Engineer: What does the starting design look like against this SH3b domain-containing protein? These are the sequences.

Target: MTKPLLLTAFCLFSSSLYASPNCDRLAKIADDNGAIYGTKYSYTVKGPQGYRSYFHTAPSEQCKIKNVFIIPKDSVIAYQEFKNENELWLYVMYIGKNGVDTEGWVKAKDFKVSGRISPD

Starting minibinder: QLPWSLIRRYLFSDDDPDPDAQAEELYRLMLERYRNGGVSAEKDAILRREFLGYYERNYGPMPDSVDYERKYRRFLGFAEFLLRKALRRLAEQQ

Folding the sequences together gives this model.
């Protein structure tokens, strides 16, 4: 229970206090202008053992959340996409087995489509 | 634009009997849930009916093999995502 508890525990509000003003503005732009997916697709982290796909507060390398990541074979639901920094970014929800959920921006290149949400 | 416009667009179709009224109802339930950290069991049952309608319109009857509770959590997550966008847009009109 180390990773999911640390990501979502009592620190949820406190951790977000350090987001830079530029990341907050970009997050708003992406939220307003990104293409909405709905609940169509499940995405799975690809890559070798030890690879980490980091969550970001906004779709930029500069907005990475320290120590908040998922690893190969972890799956997410993508809600929205936005192009920035010559990259496709996904706003995703990671639904933890312990009922602890994490959401944020990730790089689409870290993922493969792993199935349609329904009827799965 | 109405506060439930995103919910209407992404969670309902013209084939629903009264999609604007249904979207308004879902918006109000999701807003209550968001503000209060939950809803009554009666209102949760309404949300589950809305979820099942969404699922069946898009994918047909739900098979018994599907993890209903996980799919319901996904539906609520997306509905809340749309709600948060609607609330932010309303705040920006100030």
């Amino acid at each position: 229970m180390t990773k999911p508890l640390l990501l979502t525990a009592f620190c949820l509000f406190s951790s977000s206090l350090y987001a830079s003003p530029n990341c907050d503005r970009l997050a708003k732009i992406a939220d307003d202008n990104g293409a909405i997916y709905g609940t169509k697709y499940s995405y799975t982290v690809k890559g070798p053992q030890g690879y980490r796909s980091y969550f970001h507060t906004a779709p930029s390398e500069q907005c990475k959340i320290k120590n908040v990541f998922i690893i190969p074979k972890d799956s997410v639901i993508a809600y929205q996409e936005f192009k920035n920094e010559n990259e496709l970014w996904l706003y995703v929800m990671y639904i933890g087995k312990n009922g602890v959920d994490t959401e944020g921006w990730v790089k689409a290149k870290d993922f493969k489509v792993s199935g349609r949400i329904s009827p799965d | 634009q109405l506060p439930w416009s995103l919910i209407r667009r992404y969670l309902f179709s013209d084939d629903d009997p009264d999609p604007d009224a249904q979207a308004e109802e879902l918006y109000r339930l999701m807003l209550e849930r968001y503000r209060n950290g939950g809803v009554s069991a009666e209102k949760d049952a309404i949300l589950r009916r809305e979820f099942l309608g969404y699922y069946e319109r898009n994918y047909g009857p739900m098979p018994d093999s599907v993890d209903y509770e996980r799919k319901y959590r996904r539906f609520l997550g997306f509905a809340e995502f749309l709600l948060r966008k609607a609330l932010r847009r309303l705040a920006e009109q100030q």

Analyst: The 94-residue binder docks mainly through helix 4. Its F78 and F81 cover a patch around target I36 and Y79, while R73, R84, K85 and R88 pair with target carboxylates. Helices 1 and 3 add tyrosine contacts. All the structures and effects here are a model's predictions, plausible but unconfirmed by measurement.

Engineer: Let's call the best design so far the template. Binder Y10, in helix 1, rests on target I36. Should I expect Y10F to boost binding?

Analyst: No, expect no change. F10 still meets I36, suggesting that the hydroxyl adds little. The template stays.

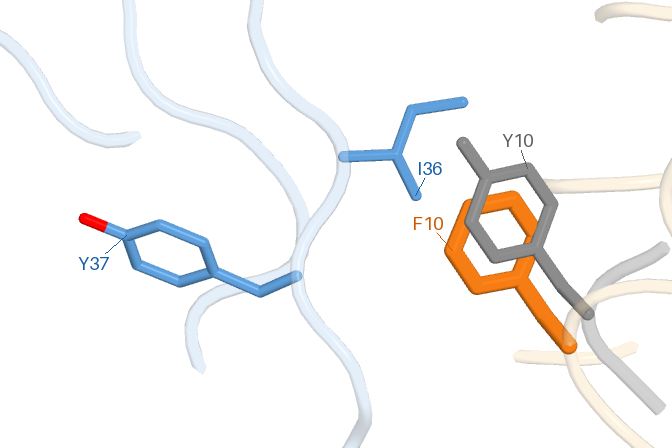
Y10F near target I36 and Y37, with the old side chain gray, the new one orange and target residues blue. Dashes in these pictures mark polar contacts in a single prediction; a bond that most other predictions lack is treated as absent in the text.

Engineer: Binder R88, in helix 4, forms a salt bridge with target D31. Would the R88Y mutant bind better or worse than the template?

Analyst: Far worse, by prediction. Y88 cannot be placed reliably, so its contacts are unknown, but removing a positive charge beside an aspartate is a plausible cause.

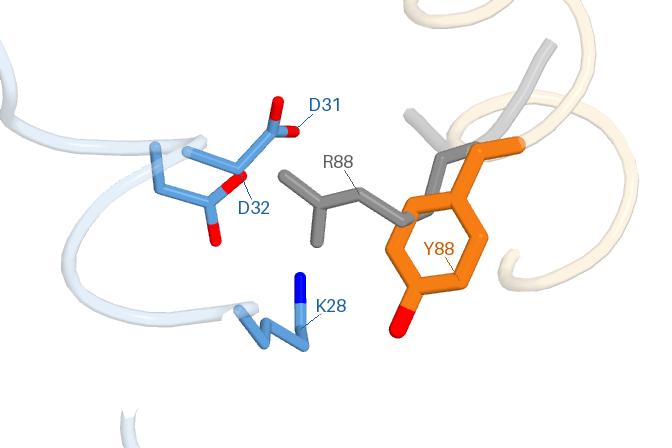
R88Y with target K28, D31 and D32.

Engineer: Binder F78 lies against target I36, G38, T39 and Y79. Can you tell me whether F78M improves or worsens binding?

Analyst: It worsens predicted binding. Methionine keeps only T39 and Y79, probably because a thin chain covers this surface less fully than a flat ring.

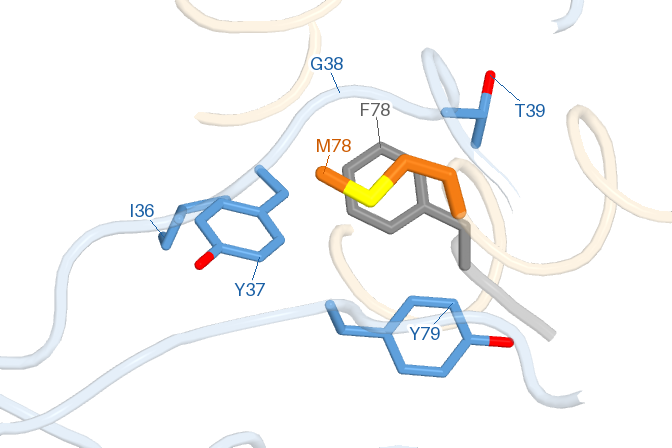
F78M with target I36, G38, T39 and Y79.

Engineer: Binder L82, in helix 4, has no consistent partner on the target. Is L82Y harmful or helpful to the complex?

Analyst: Harmful, in the model. Y82 reaches target I36 and hydrogen-bonds to the Y37 backbone, but binder F78 trades target I36 and G38 for I77 and I117. The added bulk may displace its neighbor, outweighing the new contacts.

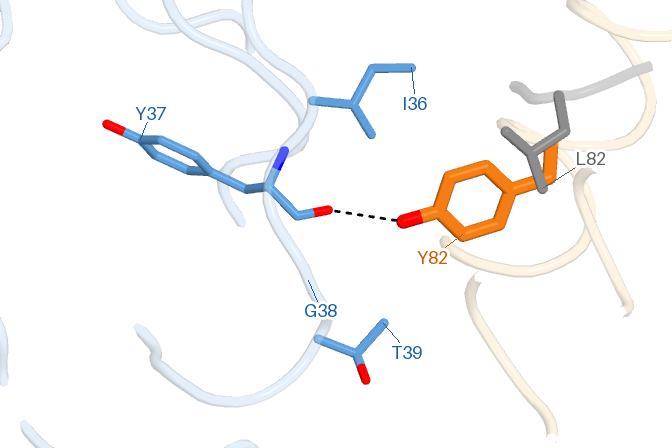
L82Y beside target I36, Y37, G38 and T39.

Engineer: Binder R74, also in helix 4, touches target I77. Should I expect a boost from R74Y?

Analyst: Yes, a large boost is predicted. Y74 packs against target I77, M93, I95 and P119 and hydrogen-bonds to the I95 backbone, while its own backbone bonds to Y79. Binder Y59 and R73 gain contacts too. A ring likely suits this nonpolar patch better than a charged group. This mutant becomes the template.

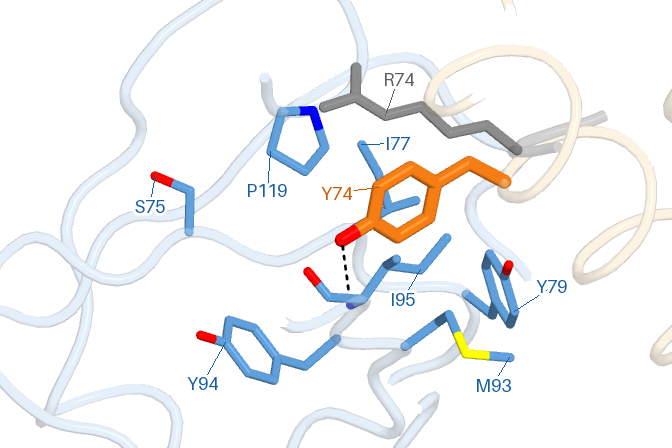
R74Y among target I77, Y79, M93, I95 and P119.

Engineer: On this template, binder Y10 still touches target I36. Would Y10F bind better or worse here?

Analyst: Neither; the prediction is about the same. The ring again keeps that contact without its hydroxyl, and Y10 stays.

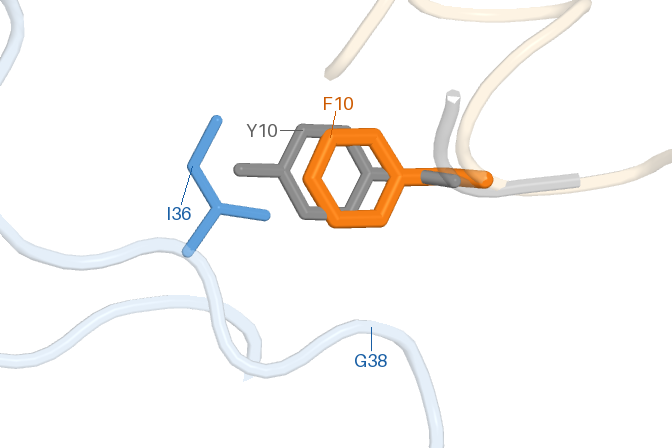
Y10F with target I36 and G38.

Engineer: Binder R88 now bridges target D31 and D32, close to K28. Does R88E improve or worsen binding?

Analyst: It worsens modelled binding sharply. E88 puts a negative charge beside both aspartates, presumably turning attraction into repulsion.

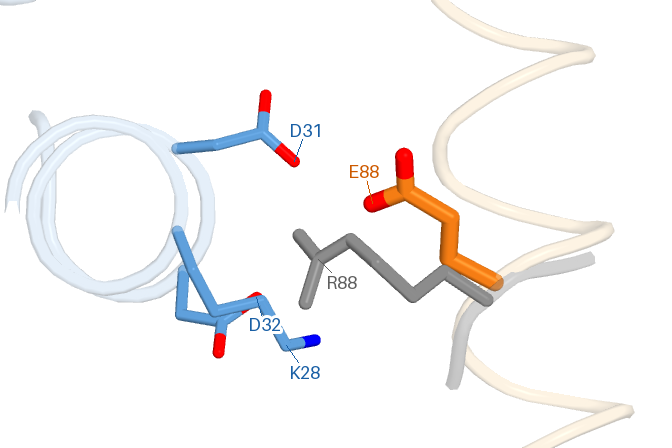
R88E near target K28, D31 and D32.

Engineer: Binder R70, in helix 4, contacts target I95 and D120 and hydrogen-bonds to the I95 backbone. Is R70P harmful or helpful?

Analyst: Neither; it is predicted to be roughly neutral. P70 only grazes I95, and binder Y74 also loses its bond to that backbone, so these bonds seem dispensable. Proline may be tolerated because it sits early in the helix. The template keeps R70.

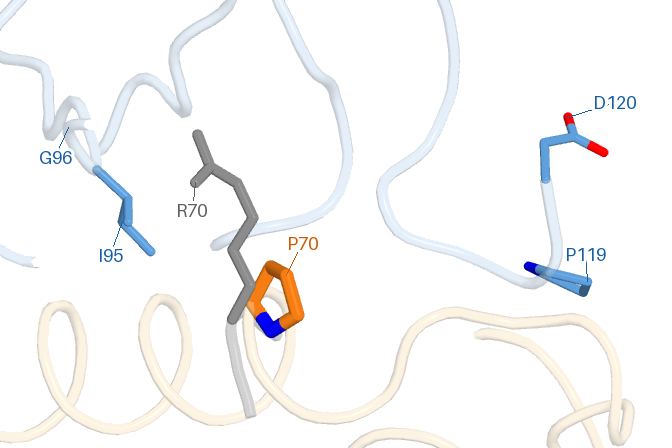
R70P with target I95, G96, P119 and D120.

Engineer: Back to binder R88 and its bridges to target D31 and D32. Should I expect R88M to boost binding?

Analyst: No, expect a decline. M88 merely brushes target K28 and D31. A long, flexible side chain apparently isn't enough without the positive charge.

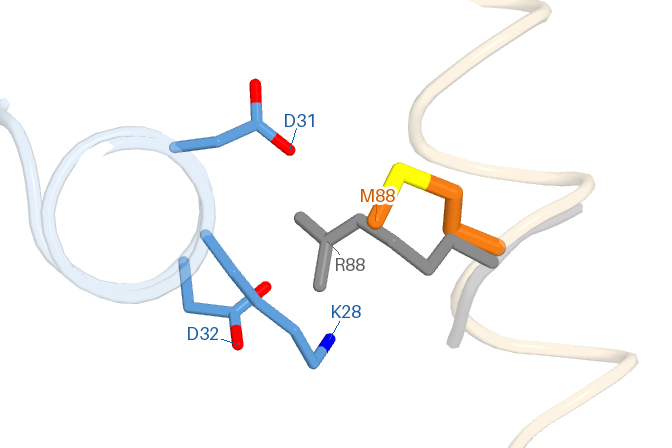
R88M beside target K28, D31 and D32.

Engineer: Binder Y74 covers target I77, M93, I95 and P119. Would Y74L bind better or worse than the template?

Analyst: Worse, the model says. Leucine keeps the first three but loses P119 and the bond to the I95 backbone. Since R70P loses that bond harmlessly, the ring's size and reach are the likelier advantage.

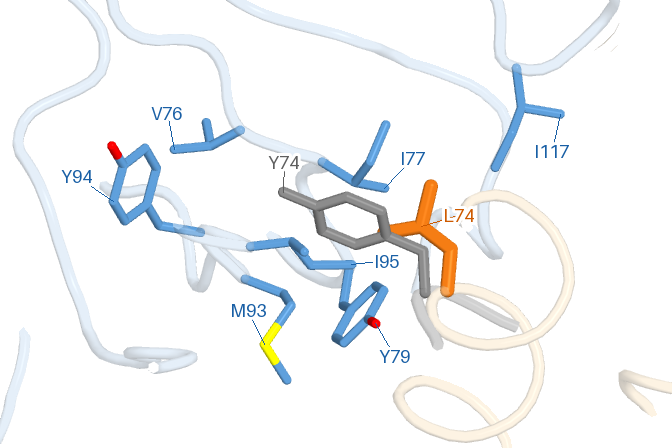
Y74L among target I77, Y79, M93 and I95.

Engineer: Binder L82 now just skims target I36. Does L82P improve or worsen binding?

Analyst: It greatly worsens predicted binding. P82 makes no lasting contact, and binder F78 loses target I36 and G38, as it does with L82Y. Proline lacks the amide hydrogen a helix needs, so here in mid-helix it probably distorts the binding face.

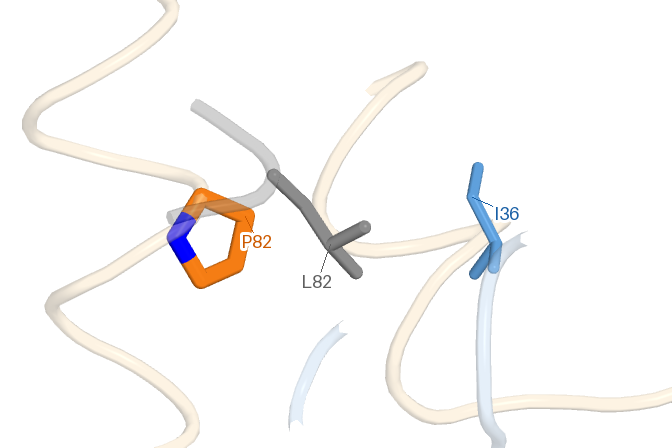
L82P with target I36.

Engineer: Binder Y54, in helix 3, hydrogen-bonds to target T39, and K71, in helix 4, contacts target I117, S118 and P119. Binder Y74 and F78 cover the target's I77 and I36 patches. Is combining Y54H, K71M, Y74M and F78N harmful or helpful?

Analyst: Very harmful, by prediction. H54 has no stable partner, M71 keeps only target I117, M74 meets I77, I95 and I117, and N78 keeps only Y79. Lost aromatic packing is a likely cause, though no single mutation can be blamed.

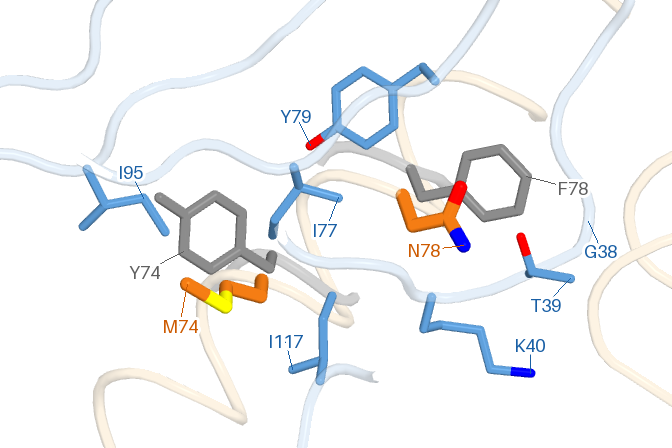
Y74M and F78N with target T39, I77, Y79, I95 and I117.

Engineer: Binder R70 still contacts target I95 and D120. Should I expect R70H to boost binding?

Analyst: No, expect no change. H70 rests on I95 without the backbone bond or the D120 contact, again suggesting a tolerant position. The template is unchanged.

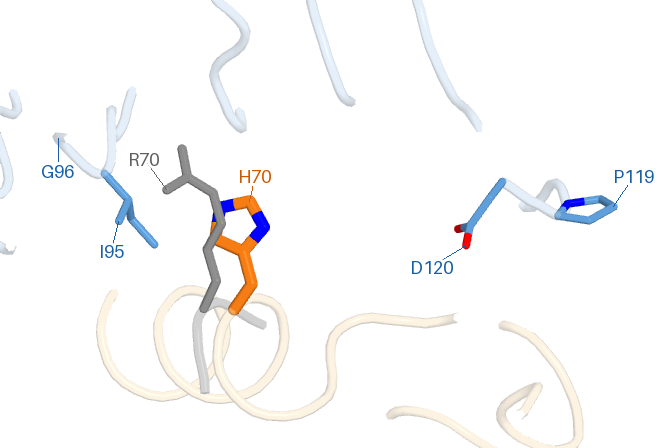
R70H near target I95, G96, P119 and D120.

Engineer: Binder F81 sits against target I36, Y79, Q80 and Y91. Would F81M bind better or worse?

Analyst: Better, in the prediction, and it joins the template. M81 keeps I36, Y79 and Q80 but drops Y91, while binder R88 gains packing against target D32. The contacts don't clearly explain the gain; a flexible side chain may let the helix settle more comfortably.

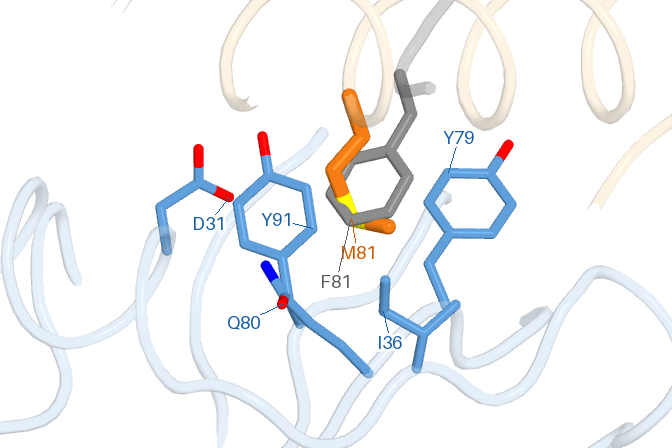
F81M with target I36, Y79, Q80 and Y91.

Engineer: Binder Y59, in helix 3, hydrogen-bonds to target T39 and touches I117 and S118. Binder K71 bonds to the target's P119 backbone, while L11 in helix 1 and D64 in a loop have no regular target partners. Do L11V, Y59F, D64P and K71Q together improve or worsen binding?

Analyst: They improve predicted binding, and all four are carried forward. F59 lies against target K40 and I117, and binder Y54 gains a bond to the target's T39 backbone. V11, P64 and Q71 make no consistent contact. Repacking of helix 3 or a stiffer loop could contribute, but the effects can't be separated.

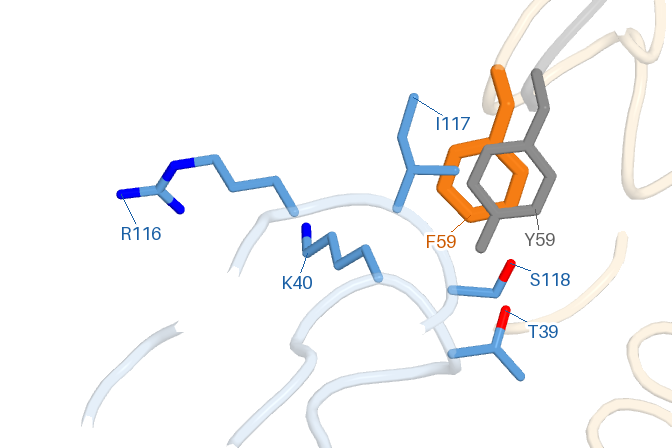
Y59F with target T39, K40, I117 and S118.

Engineer: Binder R70 contacts target I95, F78 covers the I36 patch, and M81 now touches target Y79, Q80 and Y91. Binder K85 bridges target D31 and contacts I36 and Q80. Is combining R70L, F78L, M81I and K85R harmful or helpful?

Analyst: Harmful, as modelled. L70 still touches target I95, but L78 loses I36 and I81 loses Q80. R85 adds bonds to the target backbone at D32 and G34, yet gives up the D31 salt bridge. Binder R84 also leaves target Y91 and E103 for D31. Thinner packing and rearranged charge pairs may share the blame.

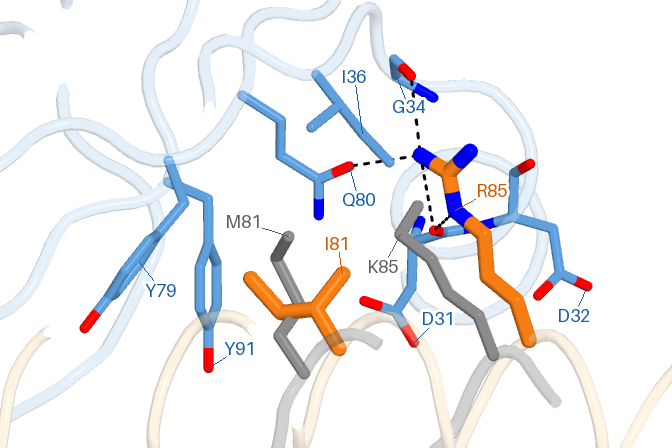
K85R and M81I with target D31, D32, G34, Y79, Q80 and Y91.

Engineer: Which design comes out best overall?

Analyst: The template carrying L11V, Y59F, D64P, K71Q, R74Y and F81M. It is predicted to bind far better than the start, with a confidently modelled interface.

Its sequence is: QLPWSLIRRYVFSDDDPDPDAQAEELYRLMLERYRNGGVSAEKDAILRREFLGYYERNFGPMPPSVDYERQYRYFLGFAEMLLRKALRRLAEQQ

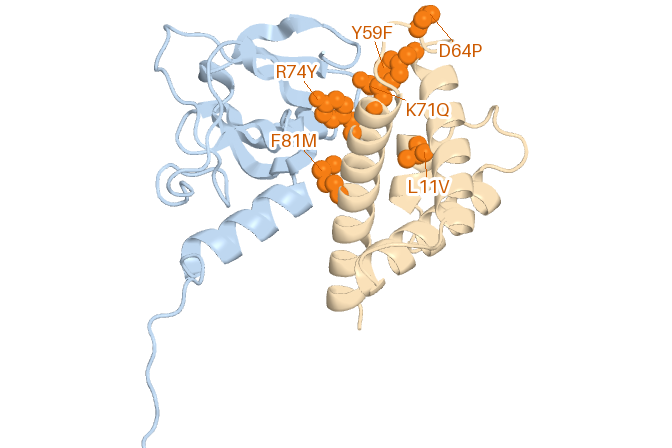
The final complex, with the target pale blue, the binder pale orange and side chains that differ from the start as orange spheres.

Engineer: So what does this target want from a binder?

Analyst: The predictions favor an intact helix 4 with a nonpolar center and positive flanks. They prefer tyrosine at binder position 74, against target I77, M93 and I95; phenylalanine at 78, across target I36, G38, T39 and Y79; and methionine at 81, beside target Y79 and Q80. Arginine is favored at 88, facing target D31 and D32. Binder R73, R84 and K85 pair with target D101, E103 and D31, respectively, though none is varied alone. Binder Y54 and F59 add support around target T39 and K40, and positions 10 and 70 tolerate the substitutions tried.

The predictions argue against neutral or acidic residues at binder position 88, giving up the rings at 74 or 78, and placing a bulky ring or proline at 82.